# Side-chain chemistry at a minibinder's interface with a NIPSNAP domain

A helical surface that mixes charged and nonpolar side chains poses a double problem: a binder must cover the nonpolar groups without stranding the polar ones away from water. The site examined here, on a NIPSNAP domain-containing protein from Bacillaceae, was such a surface. All structures and binding effects described below were computed, and none was measured in a laboratory.

Target sequence: MNKITVLTEYKAEDGKKENVLSAIDELKEQIEALGGREVIIYEGVDQPGLFVEQFLLPNMQAYEKMKRIREEERIDFWQTFNSYILGGKKKINMWAFEKK

Starting minibinder, 94 residues: GPENLVRKFRKVARIQLQFINRAAEEGDEELYEFLKENMKENIREVMNPASPEEKEYYKENKEELKEVIKELIELAEDVPEIVELLEELLEAYQ

Computed backbone of the complex, before any changes:
């Protein structure tokens, strides 16, 4: 079984770090609703306002669907959340990794 | 952190149903099936918890859990596969 480890990186827009922090609980719930598991959100220690999400998805198909849903913003939460991000959704970097 | 696993289950399930219903309204079959399968997996995880600690938590809080399941059955009335699995879950915690 080859679960996919997903890392997502972005920086909060100036003045919006508290919006991101206040949204973290719902962010985790929204990721879980899309199939994410073992969700951990990090903020950079030496780069305040830089965030990294780490979570598992069952396969690359689930990864591609997650990525598309967040980018298309058809779900209101993602439209709002992405508006907190410096450079918006285009500056949300997402990668899929397979554990070796 | 989820200090209340039953409340977390409720919150995630309600999010899933909201978007399942929206996907159905928009005729987005691919999104509908994706969300439906994710919700089914969440229900199965409550039915068969990963750890003895989680299993004990649901047993200790089974009255709140049963109320949540009944609520979700009403919200899922147009999604038969979800209703069936929720009814199976409710039976498991009688």
């Amino acid at each position: 079984m080859n679960k996919i480890t997903v890392l997502t990186e972005y920086k909060a827009e100036d003045g919006k770090k508290e919006n991101v922090l206040s949204a973290i609980d719902e962010l985790k719930e929204q990721i879980e609703a899309l199939g994410g598991r073992e969700v951990i959100i990090y903020e950079g220690v030496d780069q305040p306002g830089l965030f990294v999400e780490q979570f598992l998805l069952p396969n690359m198909q689930a990864y591609e669907k997650m990525k598309r849903i967040r980018e298309e913003e058809r779900i209101d939460f993602w439209q709002t959340f992405n508006s907190y991000i410096l450079g918006g959704k285009k500056k949300i970097n997402m990668w899929a990794f397979e554990k070796k | 952190g989820p200090e209340n696993l039953v409340r977390k289950f409720r919150k995630v399930a309600r999010i899933q149903l909201q978007f399942i219903n929206r996907a159905a309204e928009e005729g987005d079959e691919e999104l509908y099936e994706f969300l439906k399968e994710n919700m089914k997996e969440n229900i199965r995880e409550v039915m068969n918890p990963a750890s003895p600690e989680e299993k004990e938590y649901y047993k200790e809080n089974k009255e709140e859990l049963k109320e949540v399941i009944k609520e979700l059955i009403e919200l899922a009335e147009d999604v038969p596969e979800i209703v069936e699995l929720l009814e199976e879950l409710l039976e498991a915690y009688q």

In each round, a script introduced mutations into the baseline, the best binder design up to that point.

## The first helix

In round 1, the I15M+F34L variant was predicted to bind far less avidly than the baseline. Binder I15, on the first helix, had rested against target E29, Q30 and A33, and binder F34, on the second, against target A62, K65 and I69. The variant could not be placed reliably, and this round alone could not apportion the loss.

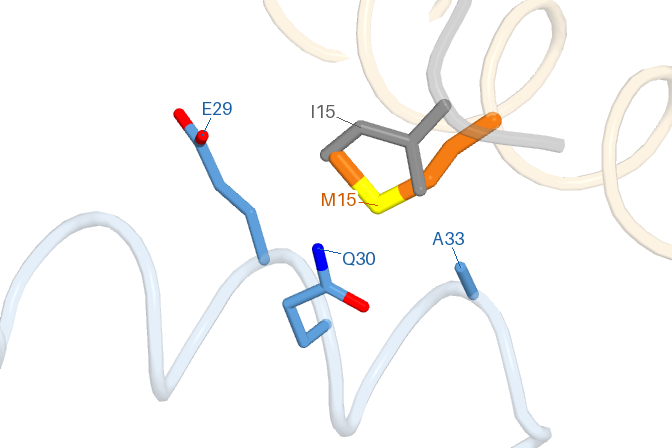
I15M near target E29, Q30 and A33, with the old side chain in gray, the new one in orange and target residues in blue. Here and below, any dashes link polar atoms that lie close in one sampled model; a bond that most other predictions lack is treated as absent in the text.

Introducing I15M alone in round 2 left predicted binding essentially intact. Methionine covered target E29, Q30 and A33 just as isoleucine had, suggesting that a flexible nonpolar chain could stand in for a branched one. This cast suspicion on F34L in the earlier pair. With no clear advantage, I15M was not retained.

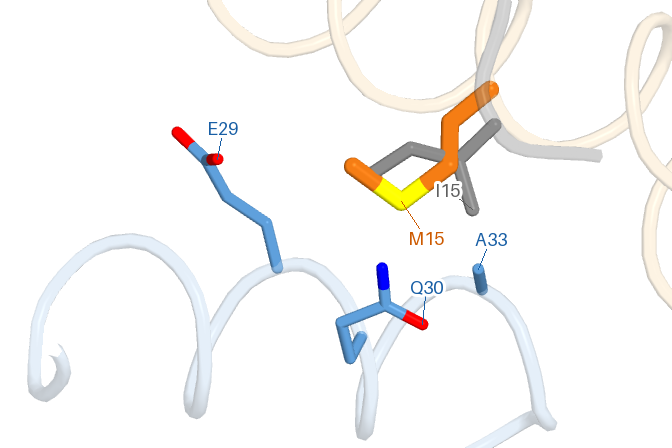
I15M beside target E29, Q30 and A33.

When introduced in round 3, V12W+Q16Y severely impaired modelled binding. Binder V12 had sat against target E29, E32 and A33, while binder Q16 touched that alanine and hydrogen-bonded to its backbone. No dependable complex emerged. The aromatic rings may have been too bulky for such closely apposed helices.

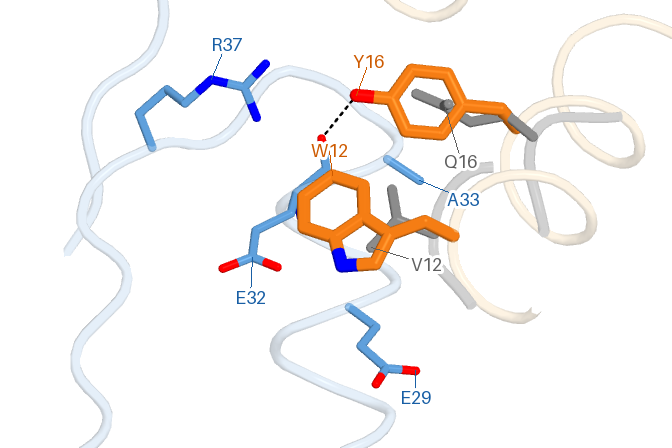
V12W+Q16Y with target E29, E32, A33 and R37.

Following V12K in round 4, the complex showed weaker predicted binding. Lysine kept valine's contacts with target E32 and A33 but lost target E29, and formed a salt bridge with neither glutamate. Elsewhere, binder K11 paired with target E26, and binder Q18 and F19 reached target I75 and I69, respectively. Binder D28 lost its bridge to target R74, and binder L31 left target I69. The longer side chain seemed to have shifted the interface, and the baseline stood.

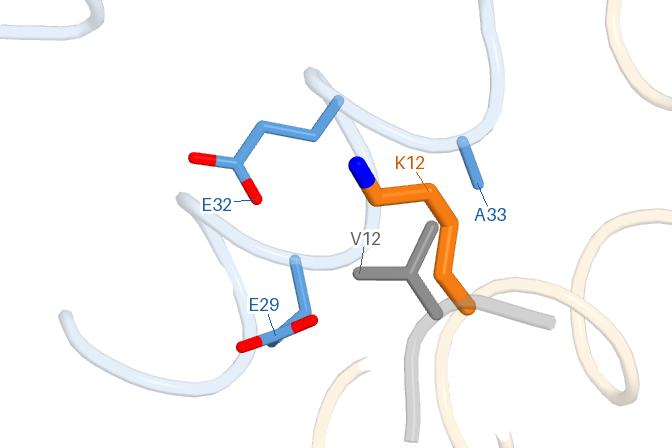
V12K beside target E29, E32 and A33.

## The second helix and its neighbour

Swapped into the baseline in round 5, L35R sharply reduced computed binding. Binder L35, on the second helix, had only grazed target L34, and the variant had no trustworthy bound arrangement. So slight a contact hardly explained the loss, although placing a charge near nonpolar surface may have been costly.

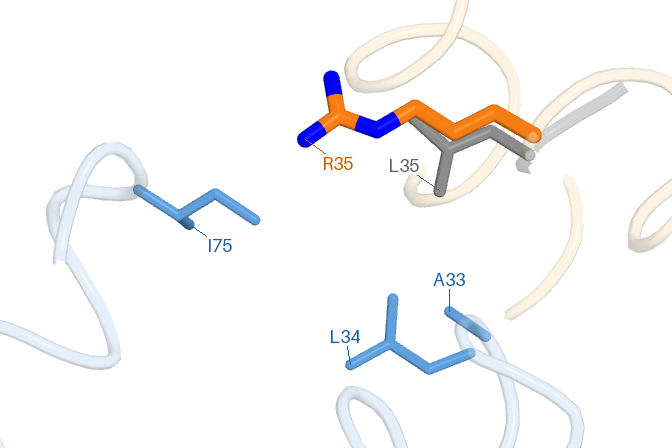
L35R with target A33, L34 and I75.

The L35Y+N38R variant of round 6 was expected to bind about as well as the baseline. Tyrosine spread over target A33, L34 and I75, whereas arginine replaced asparagine's hydrogen bond to the target L34 backbone with simple packing. Binder F34 also lost touch with target A62. Gains and losses may have cancelled, and neither mutation was carried forward.

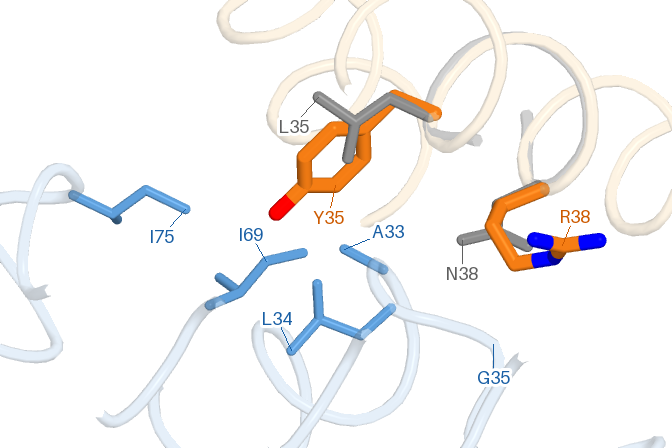
L35Y+N38R with target A33, L34, G35, I69 and I75.

Introducing E30Y+N42Q in round 7 lowered predicted binding. Binder E30 had lain against target K65, and tyrosine extended that contact to target R68 and I69. Further along the second helix, binder N42 had hydrogen-bonded to target R37, whereas glutamine merely brushed target E32 and R37. Either the lost bond or the removal of an acid near basic residues could have outweighed the added packing.

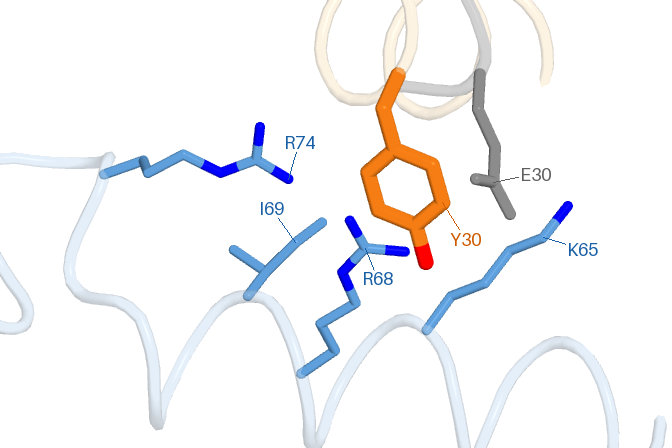
E30Y with target K65, R68, I69 and R74.

When placed on the first helix in round 8, V12N+Q16Y greatly impaired modelled binding. Valine's packing against target E29, E32 and A33, and glutamine's bond to the target A33 backbone, gave way to an uncertain arrangement. Q16Y was shared with round 3, but the polar asparagine was also a plausible cause.

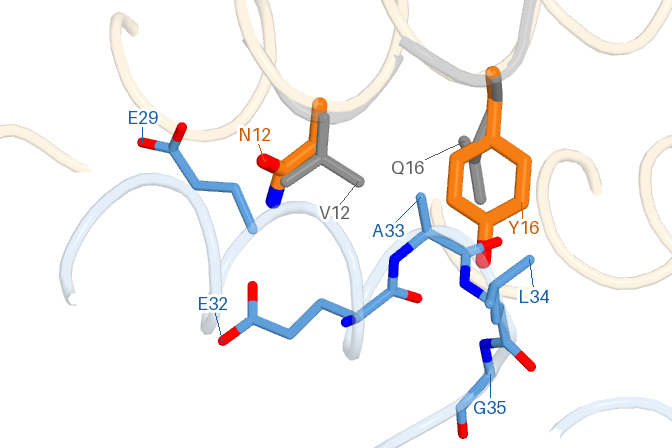
V12N+Q16Y, laid onto the earlier design's pose, with target E29, E32, A33, L34 and G35.

Following F34L alone in round 9, the complex showed much weaker computed binding. Phenylalanine had spanned target A62, K65 and I69, but leucine reached only the lysine. The effect spread to the first helix, where binder V12 left target E29 and binder Q16 lost its backbone hydrogen bond. New contacts from binder F19, E26 and D28 to target A33, R74 and R68, respectively, did not compensate. The broad ring apparently helped seat both helices, and its removal could account for round 1.

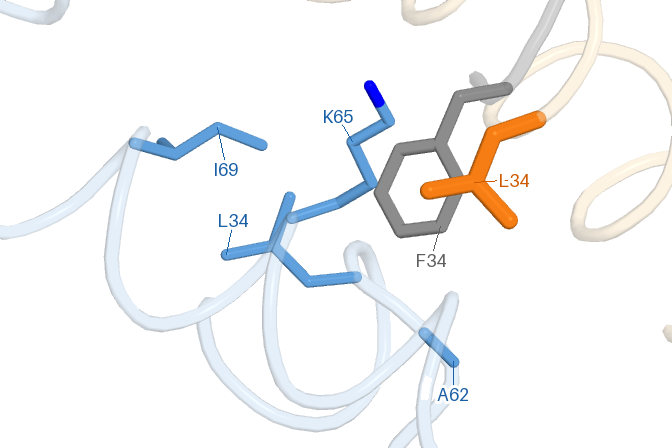
F34L with target L34, A62, K65 and I69.

## The charged flanks

Swapped into the baseline in round 10, E26Q did not appreciably alter predicted binding. Binder E26, at the end of the first helix, had formed a salt bridge with target R74, whereas glutamine found no lasting partner. Contacts from binder I15, R22 and E30 to target Q30, R74 and K65, respectively, also lapsed. The bridge may have been worth little in competition with water. The mutation was not kept.

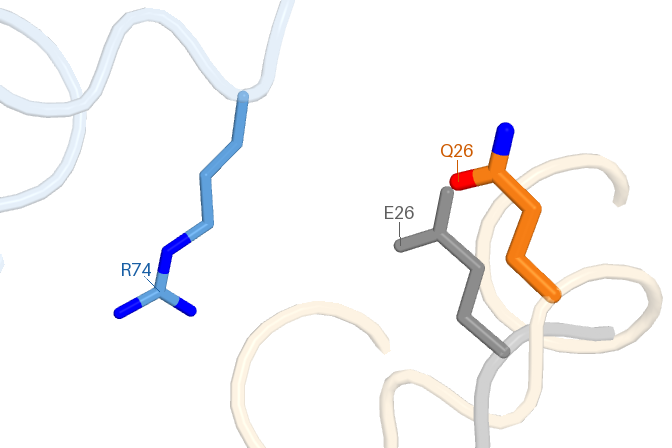
E26Q beside target R74.

In round 11, the V12L+I15N variant was predicted to bind far less avidly than the baseline. The original residues had together covered target E29, Q30, E32 and A33, and the variant found no convincing placement. Leucine may have crowded this patch, or asparagine may have been too polar for it.

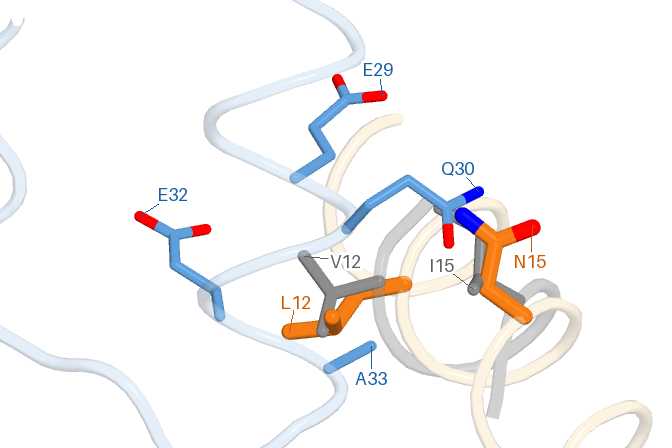
V12L+I15N with target E29, Q30, E32 and A33.

Introducing D28M in round 12 lowered modelled binding. Binder D28, in the loop between the helices, had formed a salt bridge with target R74, while methionine could only lie against that arginine. Negative charge thus seemed more useful here than at binder position 26, although the contacts did not reveal why.

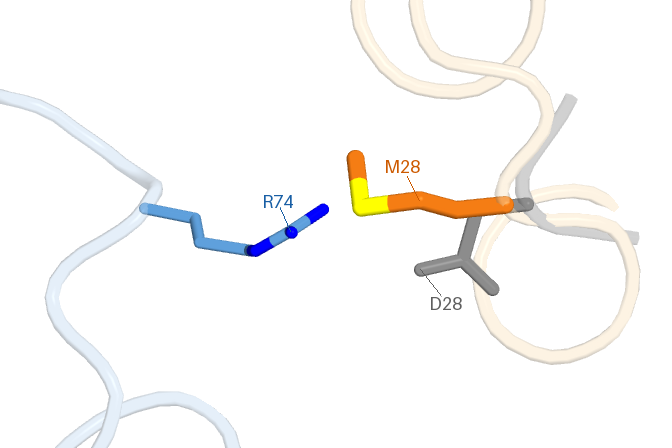
D28M beside target R74.

When introduced in round 13, K11R+V12Q strongly impaired computed binding. Binder K11 had leaned on target E29, beside binder V12 on target E29, E32 and A33, and the variant's contacts could not be established. Because arginine preserved the charge, and every other variant lacking the valine had also fared worse, V12Q was the likelier cause, though it was not tested alone.

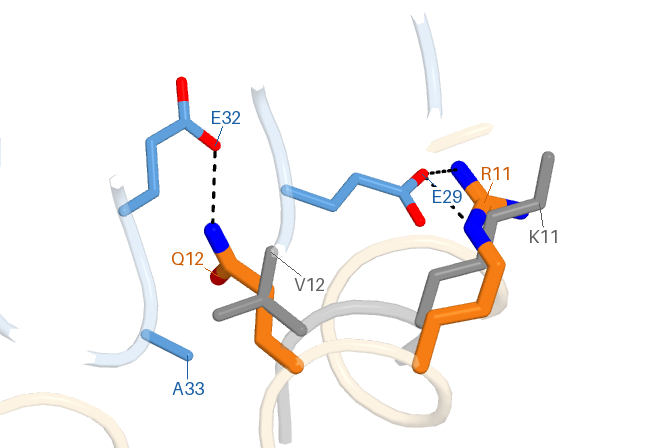
K11R+V12Q with target E29, E32 and A33.

Following R22K in round 14, the complex showed essentially unchanged predicted binding. Binder R22, on the first helix, had hydrogen-bonded to the backbone of target R74, a residue that the shorter lysine scarcely reached. As in round 10, that bond appeared dispensable. The starting design remained the baseline.

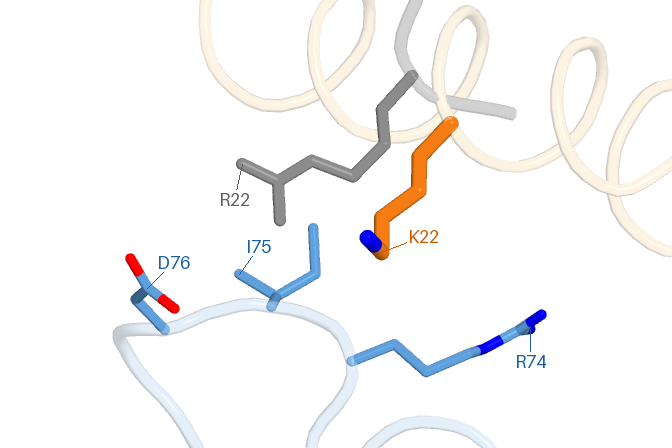
R22K with target R74, I75 and D76.

## Along the face of the first helix

Swapped into the baseline in round 15, F19Y greatly boosted predicted binding. Phenylalanine had contacted only target I75. Tyrosine hydrogen-bonded to target Q30 and W78 and nestled against target A33, L34, I69 and I75. Its hydroxyl plausibly anchored the ring among these nonpolar residues by satisfying nearby polar groups. Meanwhile, binder R22 gained contact with target I75, binder D28 switched its bridge from target R74 to R68, and binder L31 left target I69. This variant became the baseline.

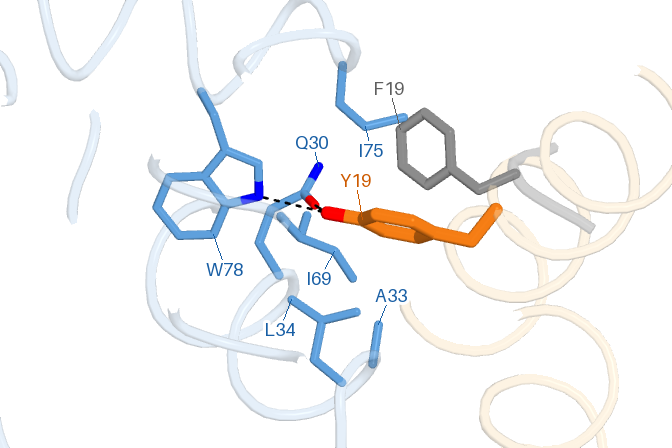
F19Y with target Q30, A33, L34, I69, I75 and W78.

In round 16, the K8H+N42Y variant was expected to bind more avidly than this new baseline. Histidine exchanged lysine's salt bridge with target E32 for a hydrogen bond. On the second helix, binder N42 by then only skimmed target R37, and tyrosine made similarly faint contact with target E32 and R37. Binder Q16 lost its bond to the target A33 backbone. These contacts did not explain the gain, and neither mutation could be credited separately. Both were retained.

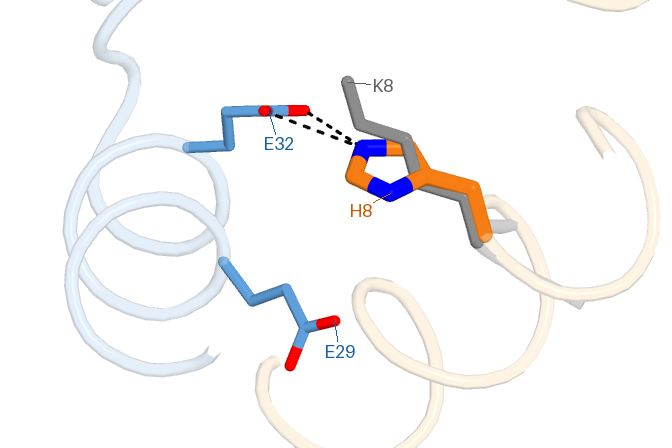
K8H beside target E29 and E32.

## The interface as a whole

The best design carried K8H+F19Y+N42Y. Its interface was modelled with confidence, and it was predicted to bind far better than the starting design.

Final sequence: GPENLVRHFRKVARIQLQYINRAAEEGDEELYEFLKENMKEYIREVMNPASPEEKEYYKENKEELKEVIKELIELAEDVPEIVELLEELLEAYQ

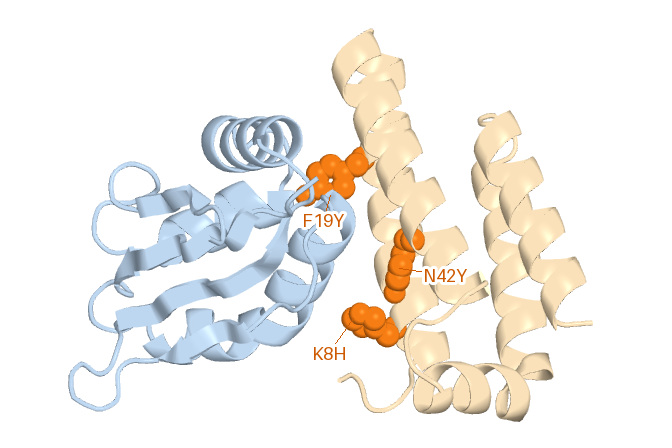
The whole final complex, with the target in pale blue, the binder in pale orange and side chains that differ from the start as orange spheres.

Above all, the predictions favored tyrosine at binder position 19, with its ring against the target's nonpolar patch and its hydroxyl within reach of target Q30 and W78. They also favored phenylalanine at binder position 34, against target A62 and K65. Near target A33, the preferred binder residues were a compact valine at 12 and a nonpolar isoleucine or methionine at 15. Aspartate at binder position 28 suited the nearby target arginines, and histidine at 8 with tyrosine at 42 helped as a pair.

Binder positions 22 and 26 tolerated conservative changes. The predictions argued against shrinking binder F34 to leucine, replacing binder D28 with a nonpolar residue, or placing arginine at binder position 35. They likewise disfavored every variant with a larger or more polar residue at binder position 12, although only lysine was tested there alone.